# Mutants of a minibinder against FAD assembly factor SdhE

Target, FAD assembly factor SdhE from Hyphomicrobiales: MTADNAPESPRTVRLKRLKYQSWHRGTKEMDLIFGHFANQEMENLTEEELQQFEALLEVLDTTAYNWICGVEKTPEEFNTPLFKRICSFKQLKGTVLRDDL

Starting binder, the first template: SPMKAAKEIAKQFPSLSTKELKKYLKIYYRLAKENEGDPEKHEAYGFLAFQILRELNRRKEAAAQ

The predicted pose of the binder on its target:
């Protein structure tokens, strides 16, 4: 494809790196939770949301998973609207609205 | 399209056994990882694996009350 073969912006490079990190966590559950979220949402994240996502990716996977599943209380600094969207896999409003069915 | 087909396949997940879902989770997860260089396939397989994970989690929570 030659029409849009421009050099990648710094943001595009950053998003590609973060998408790779999201899919290479070490368990299939964490890969799917973070990776699928990244596939669906990351291009539309604000800078603030992107920083929150980056911070969450630095948390130990078992700790983050326990928060997502509700086994442990999520610390307030991580309990952002972004985090709640990531937790949506426990709710029927994952990546597809009901009318899409 | 791969995503359109994936959405149709995912409609069947509630009717599959937990054992079948665990088998397909491993398959679709592997396919998503193997196709990271093909965005359309990667996203479709990732979607399928993720939908299975959601259904399995729903069943696990239902069993725990």
């Amino acid at each position: 494809m030659t029409a849009d073969n421009a050099p990648e912006s710094p943001r595009t490079v950053r998003l590609k790196r973060l998408k790779y990190q999201s899919w290479h966590r070490g368990t299939k559950e964490m890969d799917l939770i973070f990776g699928h979220f990244a596939n669906q949402e990351m291009e539309n994240l604000t800078e603030e949301e992107l920083q929150q996502f980056e911070a969450l990716l630095e948390v130990l996977d078992t700790t983050a998973y326990n928060w997502i599943c509700g086994v442990e209380k999520t610390p307030e600094e991580f309990n952002t609207p972004l985090f709640k969207r990531i937790c949506s896999f426990k709710q029927l409003k994952g990546t597809v609205l009901r009318d899409d069915l | 399209s791969p995503m359109k087909a994936a959405k149709e396949i995912a409609k069947q997940f509630p009717s599959l056994s937990t054992k079948e879902l665990k088998k397909y989770l491993k398959i679709y997860y592997r396919l998503a990882k193997e196709n990271e260089g093909d965005p359309e396939k990667h996203e479709a397989y990732g979607f399928l694996a993720f939908q299975i994970l959601r259904e399995l989690n729903r069943r696990k929570e239902a069993a725990a009350q």

The structures and binding effects described here are computed estimates, not measurements, and only experiments could confirm them.

## Y29→L

Q: Binder residue Y29 sits on helix 2. What does the mutation Y29→L do?

A: The mutant comes out far behind the template in the prediction, so Y29 stays. In the template, Y29 packs against target K28, D31 and L32 and hydrogen-bonds to D31. The model finds no trustworthy placement for the mutant, so its new contacts can't be read. A likely reason is polarity: L can fill space beside L32, but it cannot hydrogen-bond to D31.

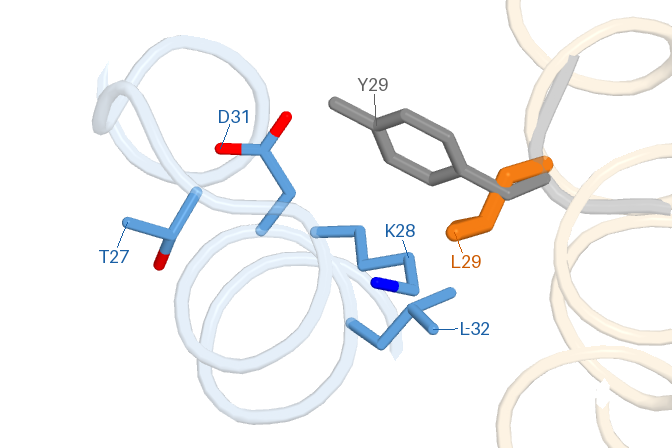
Binder mutation Y29→L, old side chain gray and new one orange, laid onto the template's pose near target residues T27, K28, D31 and L32 in blue. The close-ups each come from a single predicted structure, whose polar contacts are dashed; the text goes by what most predictions agree on, which may be fewer bonds.

## E36→D/L53→I

Q: E36 lies in the loop between helices 2 and 3, and L53 is on helix 3. What happens when both change, to D and I?

A: This double mutant falls far behind in the prediction, and the template is unchanged. E36 has only a marginal contact with target W23 and H24, while L53 packs on target E29 and L32. Again the mutant has no reliable modelled pose. Both mutations are conservative, one keeping the charge and the other the greasy character, so the contacts don't explain the size of the drop or say which mutation causes it.

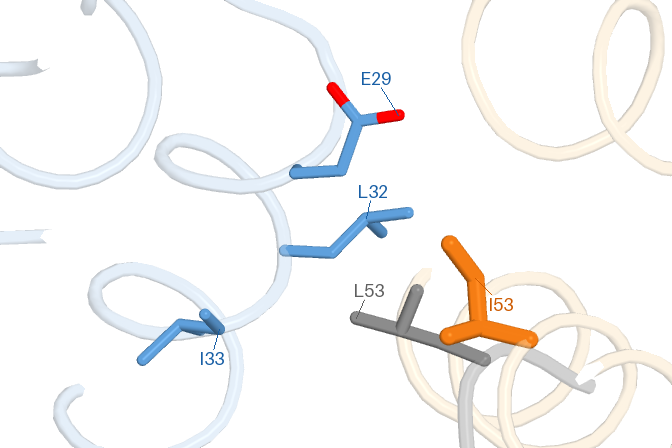
Binder mutation L53→I, shown with target residues E29, L32 and I33.

## H42→V

Q: H42 is on helix 3. Can V take its place?

A: Far behind the template is where this mutant lands in the prediction, and H42 is kept. H42 packs on target W23 and hydrogen-bonds to both W23 and N39. The mutant yields no dependable pose. V is smaller than H and has no polar side-chain group, so it probably replaces neither the reach nor the hydrogen bonds.

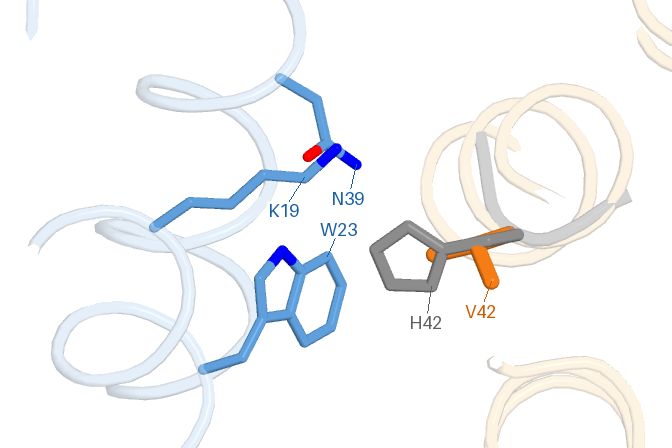
Binder mutation H42→V, laid onto the template's pose near target residues K19, W23 and N39.

## E36→M

Q: The loop residue E36 now changes alone, to M. What is the effect?

A: The mutant comes out ahead in the prediction and becomes the new template, carrying M36. Where E36 only grazed target W23 and H24, M36 packs on W23. The pose shifts, and binder K33 now packs on W23 too. The gain plausibly comes from swapping a charged side chain for a greasy one beside a large aromatic ring.

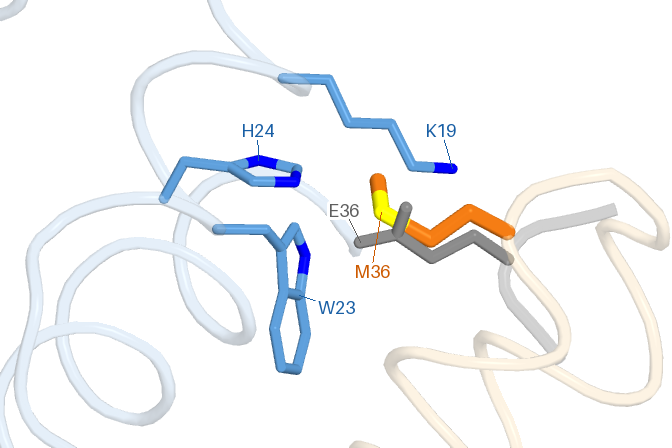
Binder mutation E36→M, shown with target residues K19, W23 and H24.

## A32→V

Q: A32 is on helix 2. Does the slightly larger V serve better there?

A: No: the mutant is far behind the template in the prediction, and A32 remains. Both side chains pack on target W23, so the direct contact survives. The pose shifts, however, and binder K33 no longer packs on target H24. The added bulk may be hard to fit at this spot, though the contacts alone hardly account for so large a loss.

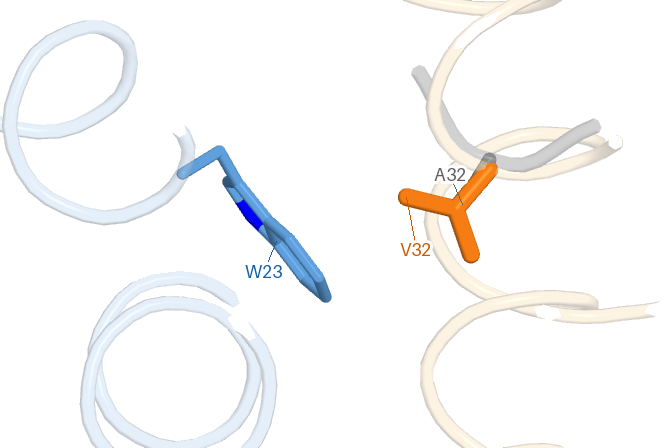
Binder mutation A32→V, shown with target residue W23.

## F50→L

Q: F50 is on helix 3. What if this aromatic residue becomes L?

A: In the prediction the mutant ends up far behind, and the template keeps F50. F50 packs on target L32, H36 and F89; L50 still touches L32 and H36 but loses F89. The pose shifts, and binder L53, R54 and R58 pick up contacts near that end of the target, while E43 loses N39 and F47 loses H36. L is smaller and not aromatic, so it probably fills this greasy pocket less well, and the new contacts don't make up for it.

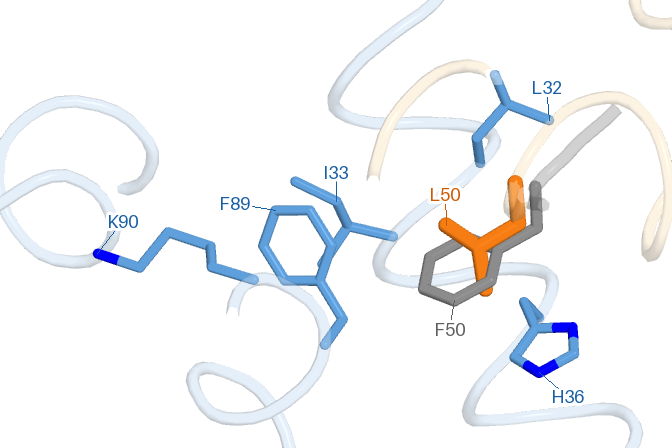
Binder mutation F50→L, shown with target residues L32, I33, H36, F89 and K90.

## N57→M

Q: N57 sits further along helix 3. What does M do in its place?

A: This mutant moves ahead of the template in the prediction and replaces it, so M57 now joins M36. N57 had only a slight contact with target K90, whereas M57 packs on target F89. The pose shifts; binder L53 also packs on I33, and R54 hydrogen-bonds to the backbone of F89. A greasy side chain likely suits the aromatic F89 better than a polar one.

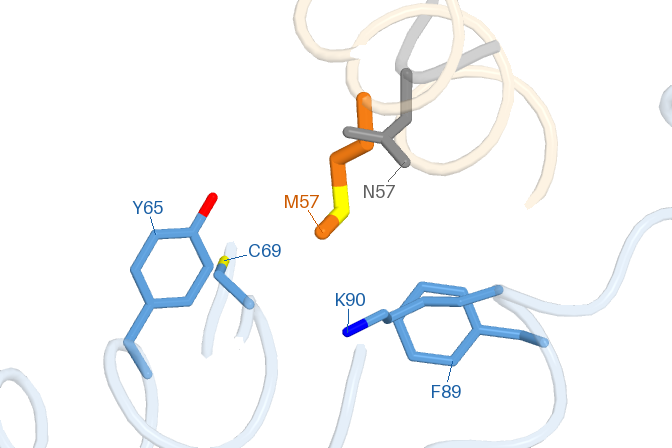
Binder mutation N57→M, shown with target residues Y65, C69, F89 and K90.

## K33→I/H42→N

Q: K33 is on helix 2 and H42 on helix 3. What follows when they become I and N together?

A: The double mutant drops far behind in the prediction, and neither mutation is adopted. K33 forms a salt bridge with target D31, hydrogen-bonds to the backbone of W23 and packs on W23 and H24; I33 keeps only the packing on W23. N42 still packs on W23 and hydrogen-bonds to N39, but it loses the hydrogen bond to W23. Losing the positive charge opposite D31 is a plausible cause, though the pair doesn't separate the two effects.

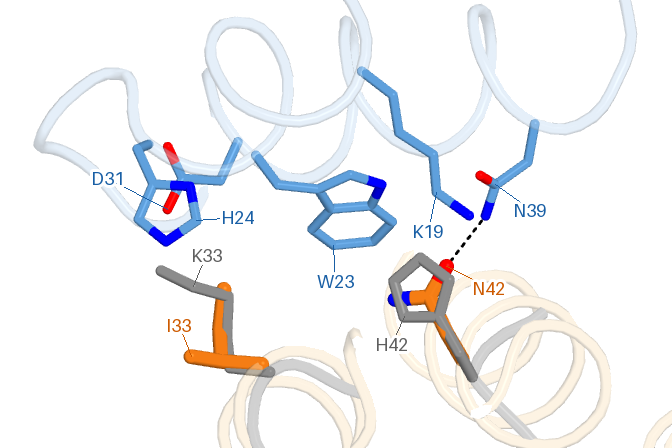
Binder mutations K33→I and H42→N, shown with target residues K19, W23, H24, D31 and N39.

## H42→I

Q: H42 now changes alone, to I. How does the mutant fare?

A: It trails the template by a wide margin in the prediction, so H42 stays. I42 still packs on target W23, but both hydrogen bonds, to W23 and N39, are gone, and with them any contact with N39. A new contact between binder R54 and target L92 doesn't compensate. As with V, the side chain is greasy and branched, and it probably can't cover what H reaches.

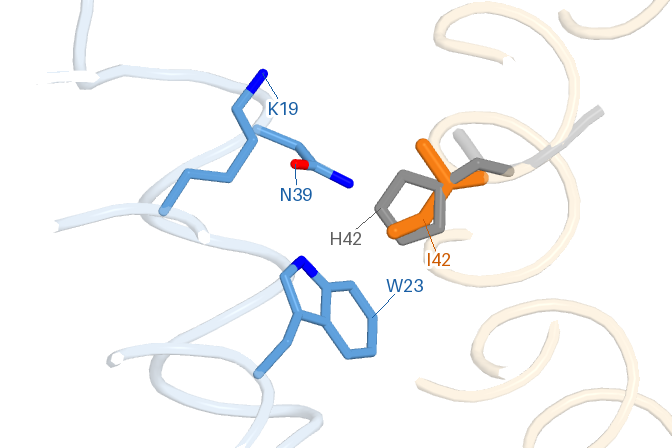
Binder mutation H42→I, shown with target residues K19, W23 and N39.

## L53→Y

Q: Would a large aromatic Y improve on L53, on helix 3?

A: The prediction puts this mutant far behind, and L53 is retained. Y53 keeps the packing on target E29, L32 and I33 and even adds K90. Elsewhere, binder A49 loses its packing on L32, and R54 loses its hydrogen bond to the backbone of F89. More contact at one position is thus no guarantee of a better mutant; the extra size may crowd its neighbors.

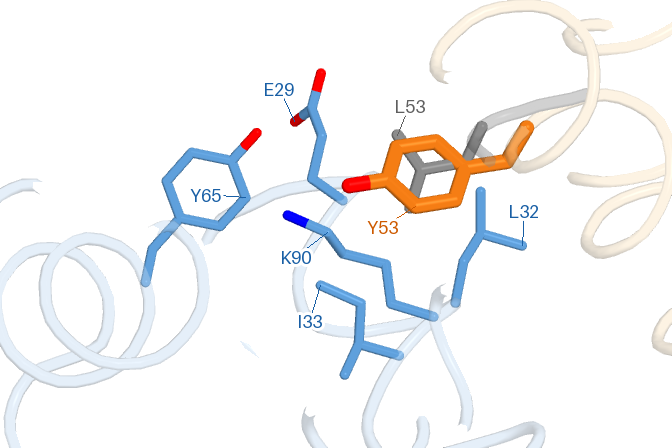
Binder mutation L53→Y, shown with target residues E29, L32, I33, Y65 and K90.

## K26→D/R54→A

Q: K26 is on helix 2 and R54 on helix 3. What happens when two positive charges are removed, giving D26 and A54?

A: The double mutant comes out ahead in the prediction and becomes the template, with M36 and M57 still in place. K26 made no steady contact, whereas D26 forms a salt bridge with target K28. R54 gives up its packing on F89 and its hydrogen bond to that residue's backbone, leaving A54 barely in touch. Opposite charges at D26 and K28 offer a sensible reason for the gain, but the two mutations were never separated.

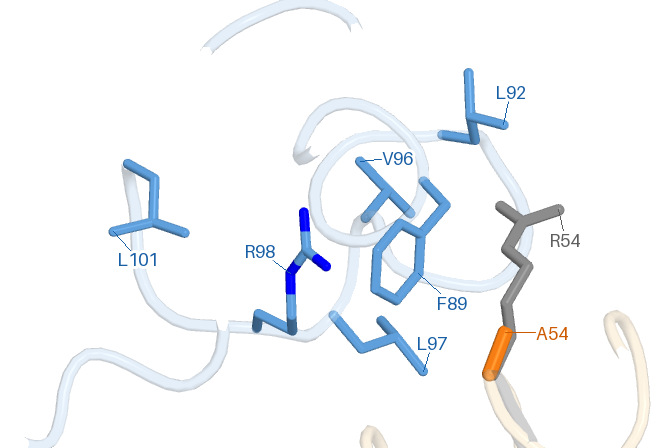
Binder mutation R54→A, shown with target residues F89, L92, V96, L97, R98 and L101.

## G46→H/M57→I

Q: G46 and M57 are both on helix 3. What do H46 and I57 do together?

A: They leave the mutant far behind in the prediction, and the template stands. On paper both side chains gain: H46 packs on target W23, L32 and H36, and I57 on Y65, C69, F89 and K90, while binder E61 forms a salt bridge with K90. But the pose shifts, A32 and M36 lose their packing on W23, and H42 loses its hydrogen bond to W23. Putting a bulky side chain where G had none may disturb the W23 contacts, though I57 could share the blame.

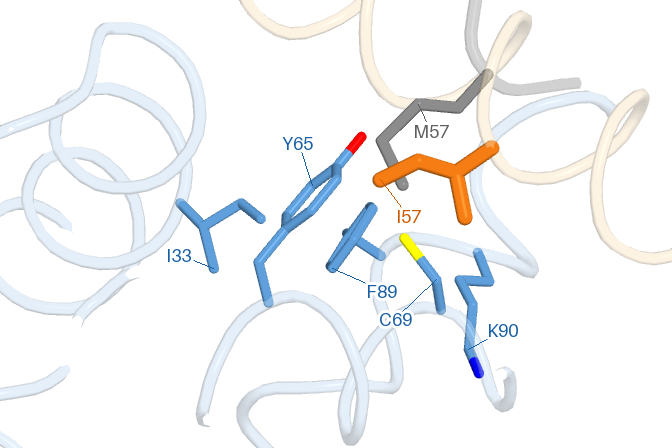
Binder mutation M57→I, shown with target residues I33, Y65, C69, F89 and K90.

## E43→K/M57→Q

Q: E43 and M57, both on helix 3, become K and Q. What is the result?

A: A large step behind the template in the prediction, so both original residues stay. E43 packs on target N39, and K43 only skims N39 and K19. M57 packs on F89, while Q57 has no lasting contact. K43 brings a positive charge near the target's own K19, and Q57 is polar where F89 is greasy; either could hurt, and the pair can't say which does.

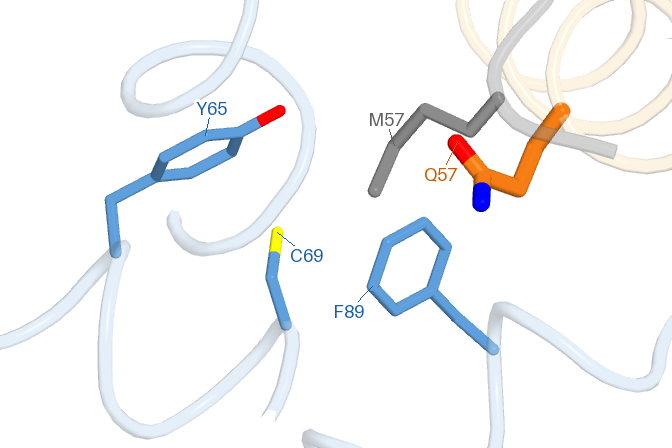
Binder mutation M57→Q, shown with target residues Y65, C69 and F89.

## Y29→K/A32→F

Q: Two helix 2 residues change at once, Y29 to K and A32 to F. Does the binder tolerate it?

A: Apparently not: the mutant is far behind in the prediction, and the template is unchanged. Y29 packs on target K28, D31 and L32 and hydrogen-bonds to D31; A32 packs on W23. No credible pose emerges for the mutant. K29 would bring a positive charge close to target K28, and F32 is much larger than A, so either might be at fault.

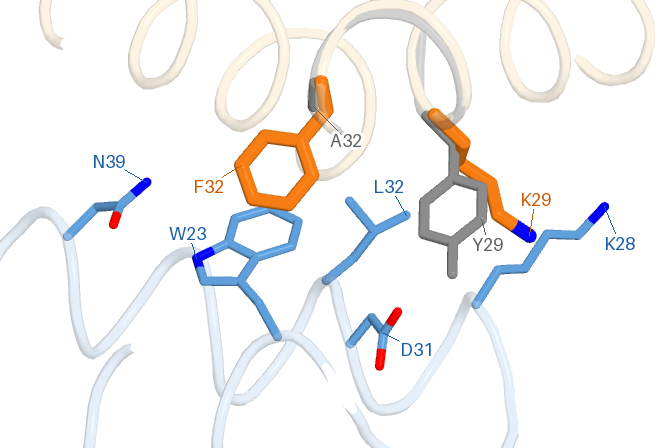
Binder mutations Y29→K and A32→F, laid onto the template's pose near target residues W23, K28, D31, L32 and N39.

## K33→G

Q: What if K33, on helix 2, loses its side chain altogether by becoming G?

A: The mutant comes out behind in the prediction, and K33 is kept. K33 packs on target W23, hydrogen-bonds to that residue's backbone and forms a salt bridge with D31. G33 has no steady contact with the target. With no side chain, it can supply neither charge nor packing, which probably explains the loss.

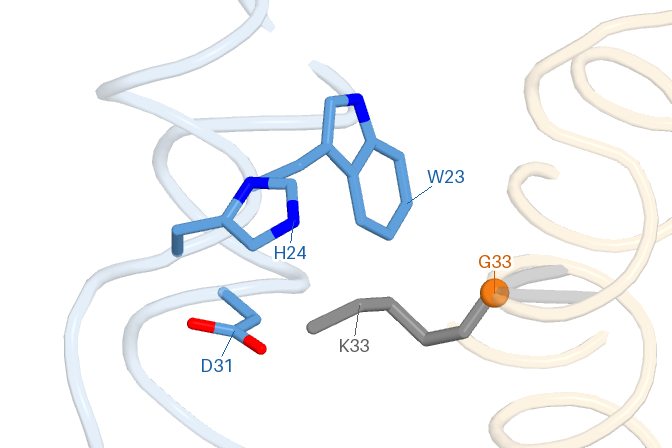
Binder mutation K33→G, shown with target residues W23, H24 and D31.

## H42→M

Q: H42 on helix 3 is tried once more, now as the long, flexible M. Where does this mutant land?

A: It is about level with the template in the prediction, and H42 is retained. M42 loses the hydrogen bonds to target W23 and N39 but packs on both residues. Binder E43 gains a salt bridge with K19, and R58 a hydrogen bond to the backbone of F89, while A32 loses its packing on W23. M's length may let it keep in touch with N39, which V and I were not seen to do.

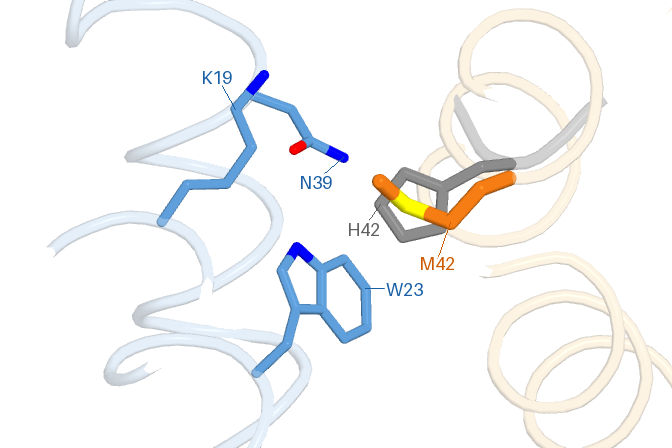
Binder mutation H42→M, shown with target residues K19, W23 and N39.

## F47→M/E61→K

Q: F47 and E61 both lie on helix 3. What do M47 and K61 bring?

A: This mutant is behind the template in the prediction, and neither mutation is carried forward. M47 packs on target H36 just as F47 does. E61 barely meets C69 and K90, and K61 has no steady contact. Losing the aromatic ring beside H36, or placing a positive charge near K90, might matter, but the contacts don't settle it.

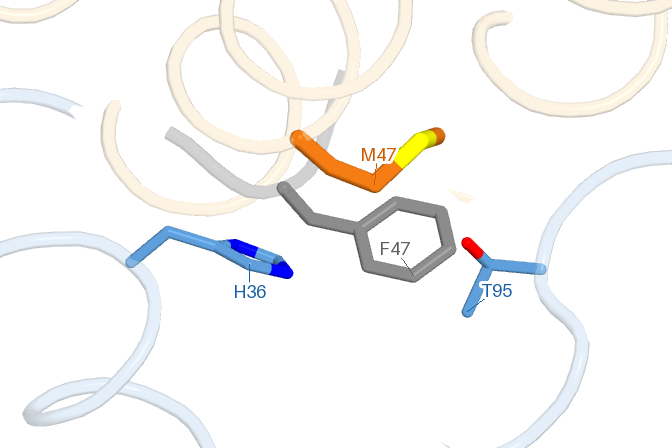
Binder mutation F47→M, shown with target residues H36 and T95.

## The best design

The best design overall is the K26→D/R54→A mutant, which also carries E36→M and N57→M. It comes out far ahead of the starting binder in the prediction.

Best binder: SPMKAAKEIAKQFPSLSTKELKKYLDIYYRLAKENMGDPEKHEAYGFLAFQILAELMRRKEAAAQ

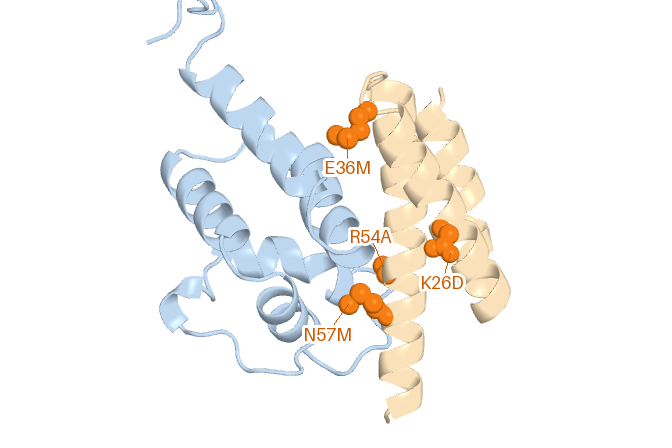
The whole final complex, target in pale blue and binder in pale orange, with the side chains that differ from the start as orange spheres.

## What this target wants from a binder

Around target W23, the predictions favor a greasy M at 36, a small A at 32 and a side chain at 42 that also reaches N39. H does this with hydrogen bonds and M by packing, while the shorter, branched V and I fare badly. Position 33 wants K, whose positive charge pairs with target D31; G is worse, and I failed alongside a second mutation.

Next to it, Y29 should stay, since it both packs and hydrogen-bonds to D31. D26 is promising opposite target K28, although its benefit was never separated from that of A54.

Along helix 3, the greasy surface formed by target L32, I33, H36 and F89 favors F at 50 and L at 53. M at 57 beats N, and I and Q there appear only in losing pairs. F47 is the safer choice beside H36, with the doubt that its only test was also a pair.

The predictions advise against extra bulk at 32 or 53, and they give reason for caution with bulk at 46 and with positive charge near target K19, K28 or K90. They also warn against counting contacts alone, since Y53 gains one and still falls far behind.